The target is a response regulator from Erythrobacteraceae: MNSEAMLRDLSVLIVEDEFIVAVGLENTFRNAGASDVTVIGNIADAWDAVRSTRFDFALLDIRLPDGYSFPLAMNLMAQEVPVVIHSGHAEIYHSARLPGIIFCPKPATPAEIVHASFKAIQFNGISKTAHLQETLH

The starting design is a 70-residue minibinder: MSEEDKIGTSEIQPKGFTKEERAAVPALLKEQMDEARAIVRKAKSREGQRKAFLKIVRAFVKEQKKKKKR

A model of the two together, with the target as the first chain:
Amino acid sequence: MNSEAMLRDLSVLIVEDEFIVAVGLENTFRNAGASDVTVIGNIADAWDAVRSTRFDFALLDIRLPDGYSFPLAMNLMAQEVPVVIHSGHAEIYHSARLPGIIFCPKPATPAEIVHASFKAIQFNGISKTAHLQETLH
Amino acid sequence: MSEEDKIGTSEIQPKGFTKEERAAVPALLKEQMDEARAIVRKAKSREGQRKAFLKIVRAFVKEQKKKKKR
């Protein structure tokens, strides 16, 4: 699969409460080929969305008005949905010990955000491939 | 405190953007992000932020159309 298809036709969840940051993120993912981009500004609404819609990828801030996104992030990873944490709180991310989740610090350029997202998607694909190889021989 | 501010149930971008207006947003953010952010931050609610942003985008598109007419 070539690089042009990284986010093509994917359904993306963005959880971010600052308006202008959220708009910039939405445009970044649409420009990278995402077919559906859902932007949510708090944890409670994000849970409602995750329960009613299947997303192919999620980018989450750590701290939202109604709490931390870690339980949501762990739930998404359990569903094999790639997750990027995008935040200025690197110390909180490292303390939480979130295996398999990619961290993209704020601030970040559109290119850095896409790179982190691609890395998260490939990480899940690598894990899936490794499991298949073990099963097949 | 309004329920809208607490719940965050609205789509982040304004509804009713034309295709042209939506397409203009990346250029607007590249050229005017600091100015747009400062204006939007003055709003005290998500609805206010959405309305402020809508006005900024429409003004940007209108100015681009004026330049193209020449």

The site lies along a target helix carrying nonpolar Phe19, Ile20 and Val23, followed by polar Glu26, Asn27 and Arg30. Nearby are a loop with Asp17 and Glu18 and a strand with Val39. All structures and binding effects here are computed rather than measured, and may be mistaken. Each variant mutates the best binder so far, called the incumbent.

Q: What does Phe53Leu do in the binder's third helix?

A: It is predicted to be severely deleterious. Phe53 lies against target Phe19, Ile20 and Val23, and with leucine the binder cannot be placed reliably. The smaller side chain probably covers this nonpolar patch poorly.

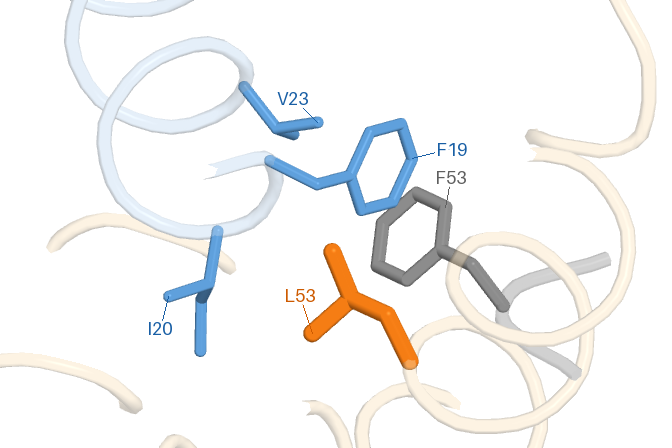
Phe53Leu beside target Phe19, Ile20 and Val23, with the old side chain gray, the new orange and target residues blue. Only one of the repeated predictions is pictured each time, with dashes for its possible hydrogen bonds; the text goes by what most predictions agree on, which may be fewer bonds.

Q: How do Ile12Pro, Ala36Leu and Arg46Trp fare together?

A: They are predicted to be neutral, and are not kept. The binder shifts, and proline loses isoleucine's contacts with target Phe19, Ala22 and Val39. Tryptophan gives up arginine's hydrogen bond to the target Asp17 backbone but covers the residues that isoleucine left, perhaps compensating. Position 36 still only grazes target Ile20.

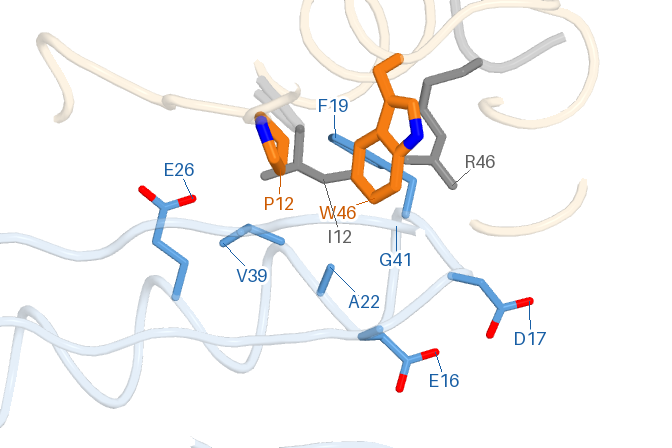
Arg46Trp and Ile12Pro near target Asp17, Phe19, Ala22 and Val39.

Q: What about Pro26Phe, Met33Tyr and Val40Leu, all in helix 2?

A: The variant scores far below the incumbent and has no dependable binding mode. Originally, Pro26 meets target Asn27, Met33 meets Ile20, and Val40 meets Phe19 and Ile20. The larger replacements may crowd this face, but none can be blamed individually.

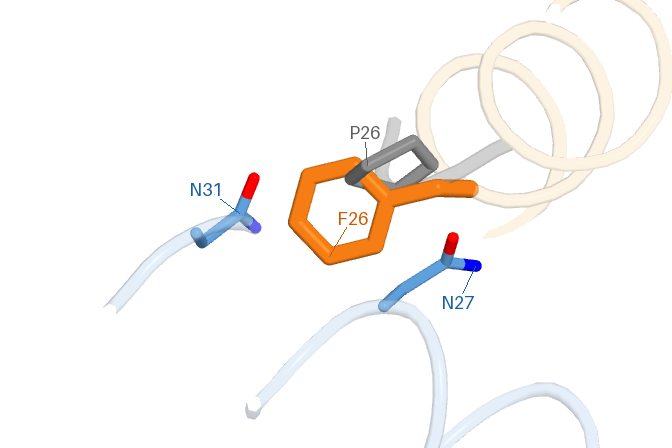
Pro26Phe with target Asn27 and Asn31.

Q: What follows from Lys65Arg in helix 3?

A: It is predicted to be beneficial and is carried forward. Both side chains are positive and neither touches the target consistently, so the contacts do not explain the gain.

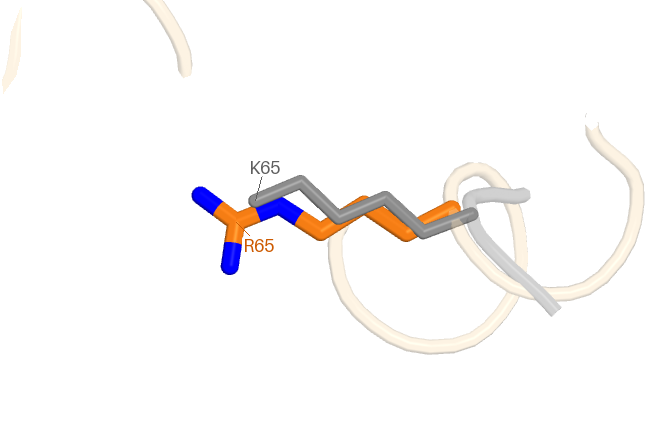
Lys65Arg, with no target residue close enough to draw.

Q: How does the binder respond to Ile7Pro, Gln49Glu and Phe53Tyr?

A: It is expected to be a much weaker binder, with no trustworthy placement. Ile7 has no lasting target contact, but Gln49 and Phe53 both meet target Phe19. A charge or hydroxyl may be costly to bury there, and proline could also disturb helix 1.

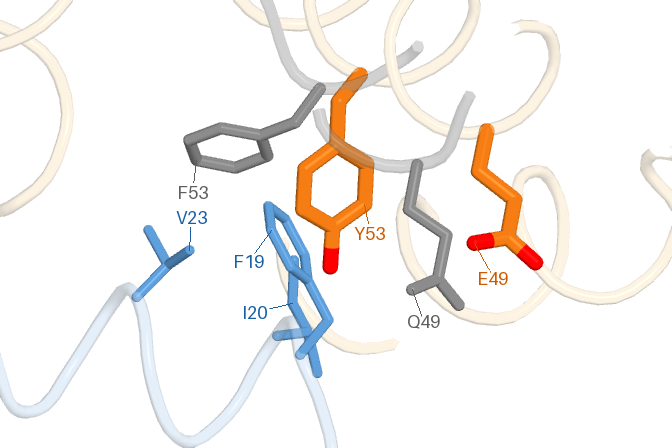
Phe53Tyr and Gln49Glu beside target Phe19, Ile20 and Val23.

Q: What happens with Arg46Phe alone, in helix 3?

A: The modelled interface deteriorates. Arginine only brushes target Gly41 in this incumbent, whereas phenylalanine reaches Asp17 and Phe19. However, binder Val40 and Gln49 stop packing against Phe19, and binder Ile12 leaves target Glu26. These losses seem to outweigh both the ring's contacts and a new hydrogen bond from Gln49 to the Phe19 backbone.

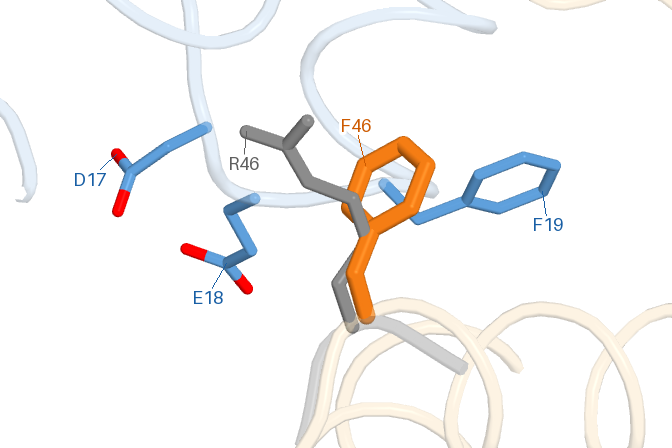
Arg46Phe with target Asp17, Glu18 and Phe19.

Q: Where do Arg22Glu, Val25Ile and Arg37Leu leave the design?

A: It scores far below the incumbent, and its position becomes uncertain. Binder Arg22 sits near the like charge of target Arg30, Val25 touches target Asn27, and Arg37 forms a salt bridge with target Glu18. Leucine cannot make that bridge, a plausible cause that this variant does not isolate.

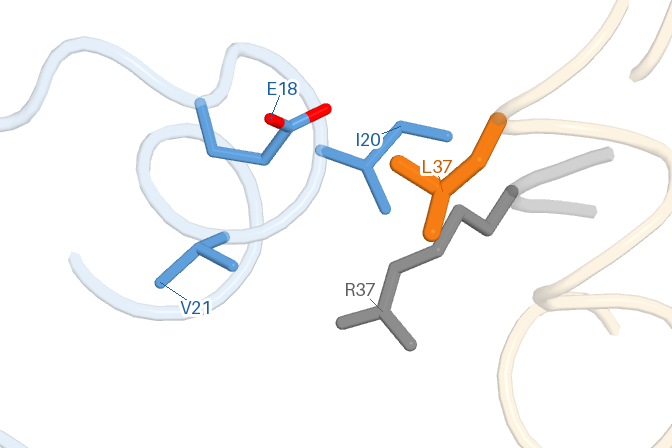
Arg37Leu near target Glu18, Ile20 and Val21.

Q: What do Thr9Val, Arg22Met and Arg37Ser do in combination?

A: These are predicted to be very harmful, leaving no convincing complex. The mutations alter a loop residue touching target Asp36 and remove the positive charges facing target Arg30 and Glu18. Suspicion again falls on losing Arg37, although Arg22 changes in both variants too.

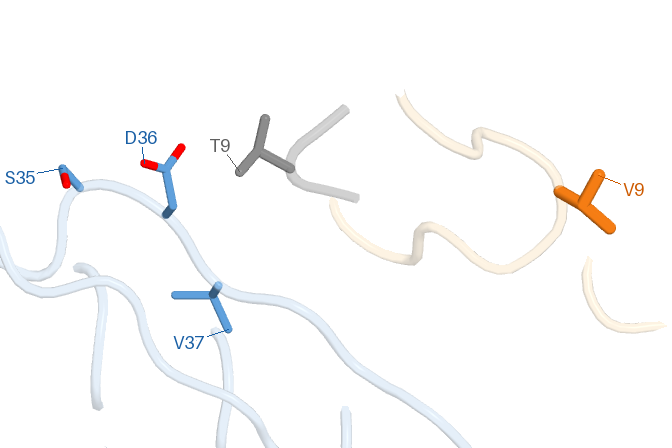
Thr9Val with target Ser35, Asp36 and Val37.

Q: What is the effect of Ile7Ala, Pro14Tyr and Met33Tyr?

A: The modelled interface improves, making this the incumbent. Tyr33 keeps methionine's contact with target Ile20, Tyr14 newly skims target Val23 and Glu26, and position 7 stays out of contact. The binder shifts, bringing its Gln13 onto target Phe19 and Val39 and its Arg37 onto Val21, while its Ile12 leaves Glu26 and its Val40 leaves Phe19. This rearrangement may supply the gain, but no single mutation can be credited.

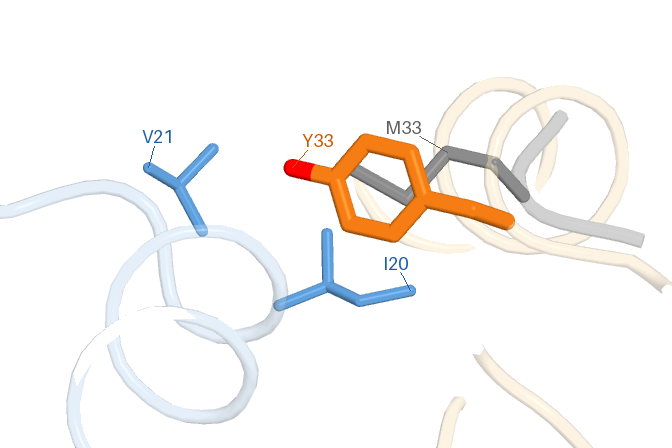
Met33Tyr beside target Ile20 and Val21.

Q: How do Ala7Tyr, Ser10Lys and Phe53Lys fare against this incumbent?

A: They are predicted to be strongly deleterious, with no reliable placement. Ala7 does not consistently touch the target, but Ser10 hydrogen-bonds to target Glu26 and Arg30, and Phe53 covers the nonpolar patch. Lysine probably suits that patch badly, though its effect is not isolated.

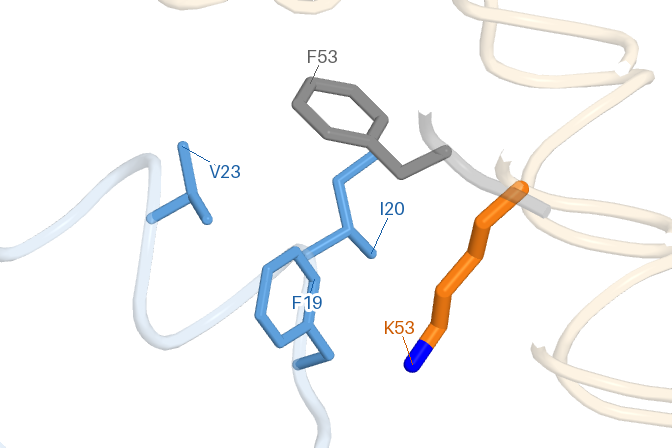
Phe53Lys beside target Phe19, Ile20 and Val23.

Q: What does Arg46Phe do in the current incumbent?

A: It now scores above the incumbent and is kept. Arginine's hydrogen bonds to the backbone of target Glu16 and Asp17 give way to ring contacts with Asp17, Phe19, Val39 and Gly41. Binder Tyr14 settles against target Val23, though binder Glu11 nears the like charge of Glu26. The earlier shift presumably lets the ring fit better, so a mutation's value can depend on its background.

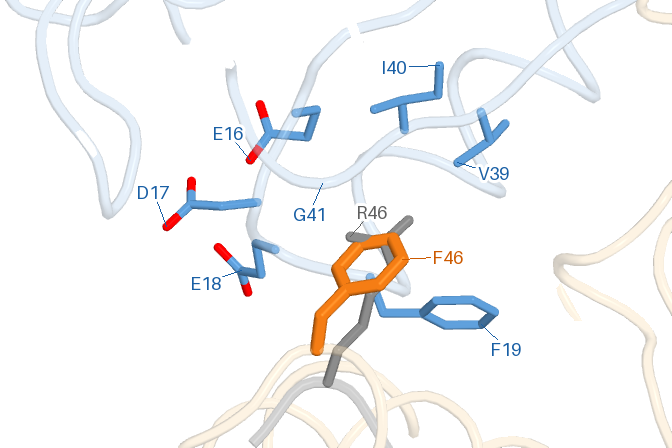
Arg46Phe among target Asp17, Phe19, Val39 and Gly41.

Q: What comes of Glu11Met, Ala36Val and Phe46Ala?

A: The modelled interface deteriorates sharply. The binder moves, and Met11 trades a salt bridge with target Arg30 for contacts with Asp17, Ala22, Val39 and Ile40, while Val36 closes on target Ile20. Yet Ala46 loses the ring's contacts, binder Gln13 leaves target Phe19 and Glu26, and binder Leu29 leaves Ile20. The new packing apparently cannot replace the old.

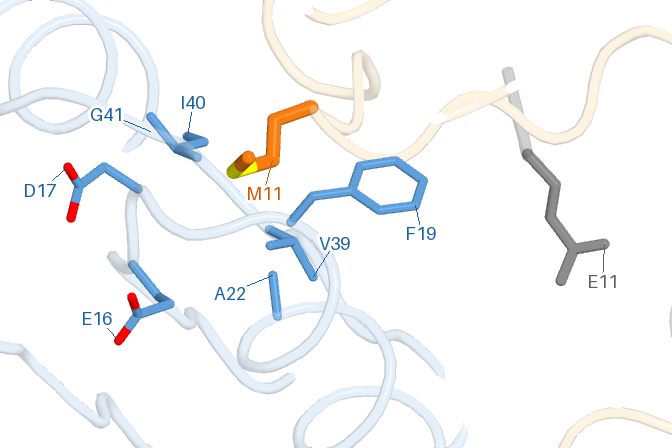
Glu11Met near target Asp17, Ala22, Val39 and Ile40.

Q: How does the loop mutation Gln13Leu compare?

A: It scores below the incumbent. Leucine still touches target Phe19 and Val39 but cannot keep glutamine's hydrogen bond to Glu26, and binder Leu29 loses target Val23 and Asn27. A polar tip seems useful at this edge of the patch.

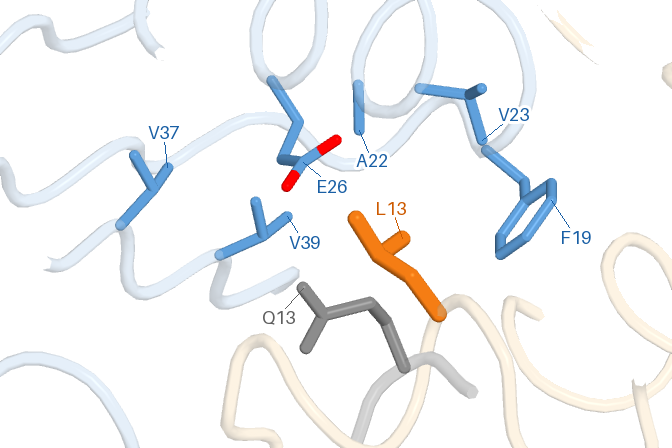
Gln13Leu with target Phe19, Glu26 and Val39.

Q: What does the charge reversal Glu3Lys do in helix 1?

A: It is predicted to be harmless, but is not adopted. Neither residue contacts the target steadily.

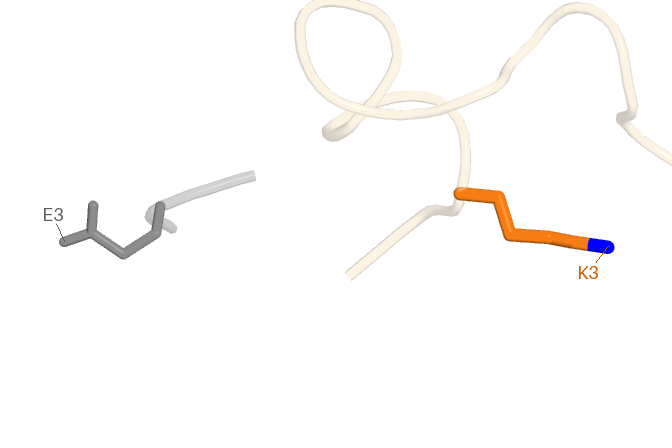
Glu3Lys, with no target residue within drawing range.

Q: What about Arg50Met in helix 3?

A: The variant is expected to be a far weaker binder, with no clear binding mode. Arg50 rests against target Phe19. Its flat, charged end may suit an aromatic ring in a way methionine cannot match.

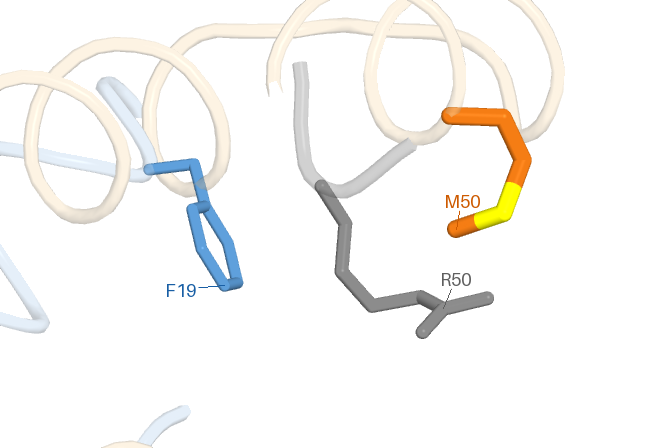
Arg50Met beside target Phe19.

Q: How does Phe46Ile fare?

A: It is predicted to be very harmful. Isoleucine only grazes target Asp17 and Phe19 and loses Val39 and Gly41. The binder shifts, and its Gln13 loses the hydrogen bond to target Glu26. Nonpolar character alone seems insufficient without the ring's reach.

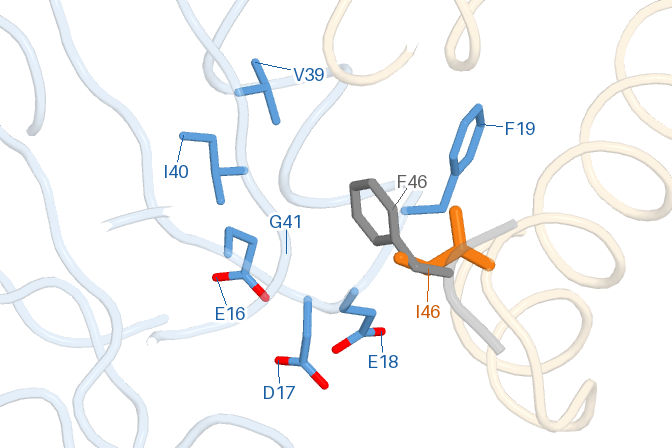
Phe46Ile among target Asp17, Phe19, Val39 and Gly41.

Q: What results from Glu11Gly in the loop?

A: It scores level with the incumbent, which stays. Removing glutamate eliminates both a salt bridge with target Arg30 and a likely repulsion from Glu26, effects that may cancel. Glycine just brushes target Val37, and binder Tyr14 loses its packing with Val23.

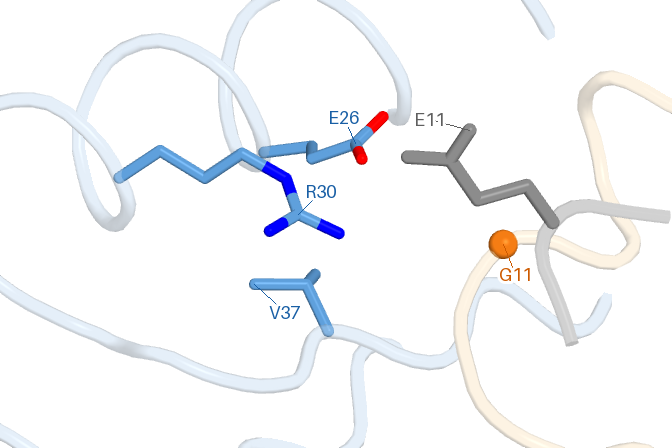
Glu11Gly with target Glu26, Arg30 and Val37.

Q: What do Ala7Thr, Arg22Asp and Gln49Ile do together?

A: They score far below the incumbent, and no credible complex emerges. Ala7 has no regular contact, but Arg22 now forms a salt bridge with target Glu26, which aspartate would repel. Isoleucine also cannot reproduce Gln49's hydrogen bond to the target Phe19 backbone. Either loss could contribute.

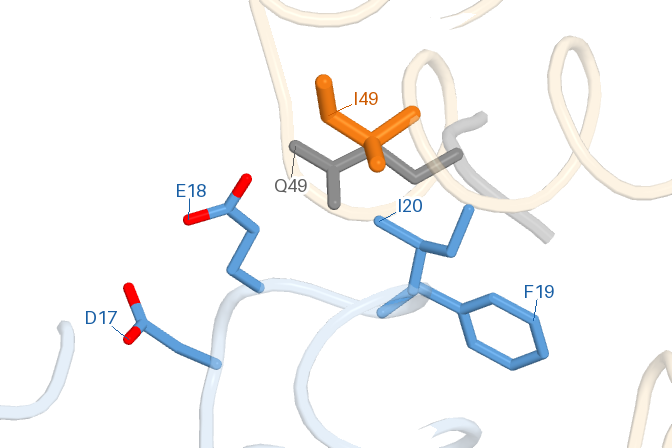
Gln49Ile near target Asp17, Glu18, Phe19 and Ile20.

Q: What is the effect of Val40Met in helix 2?

A: It is predicted to be neutral and is not retained. Valine only skims target Ile20, while methionine lies against both Phe19 and Ile20. The contacts do not explain why this extra packing brings no gain.

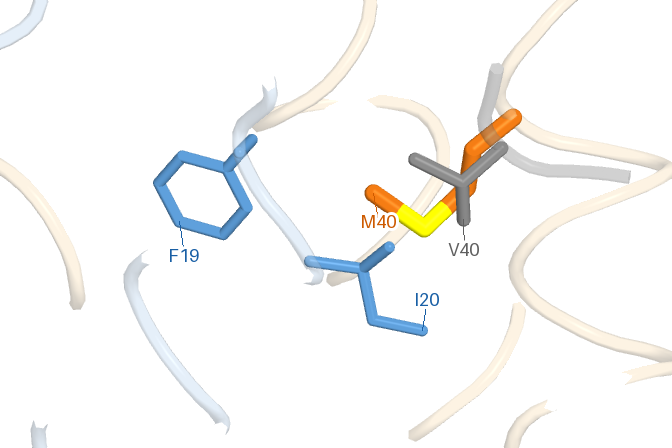
Val40Met beside target Phe19 and Ile20.

The best design overall carries Ile7Ala, Pro14Tyr, Met33Tyr, Arg46Phe and Lys65Arg. It scores far above the start, and its interface is predicted with confidence.

Its sequence is: MSEEDKAGTSEIQYKGFTKEERAAVPALLKEQYDEARAIVRKAKSFEGQRKAFLKIVRAFVKEQRKKKKR

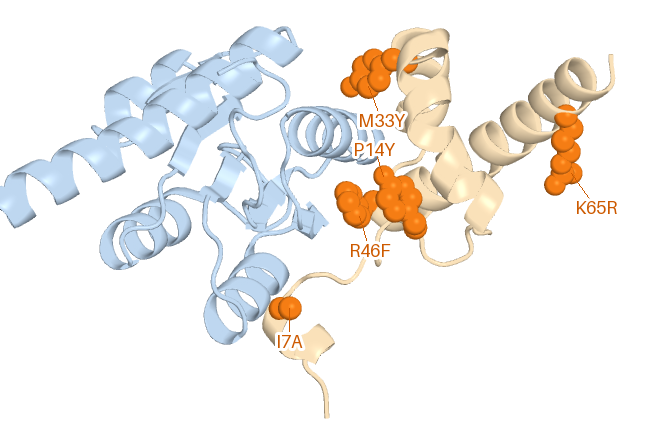
The whole final complex, with the target pale blue, the binder pale orange and side chains that differ from the start as orange spheres.

The predictions favor a binder that surrounds target Phe19 and covers Ile20 and Val23. On the binder, that means phenylalanine at 53, arginine at 50 and, once the ring can also reach target Val39 and Gly41, phenylalanine at 46. Binder Leu29 and Tyr33 extend this cover.

Around that core, they favor polar partners, most clearly binder Gln13 for target Glu26. Binder Gln49 bonds to the Phe19 backbone, Arg22 pairs with Glu26, and Arg37 and Arg41 pair with target Glu18, although none of these is tested alone. The predictions argue against shrinking the rings at 46 and 53, and against replacing Gln13 or Arg50 with nonpolar residues simply because they touch a nonpolar patch.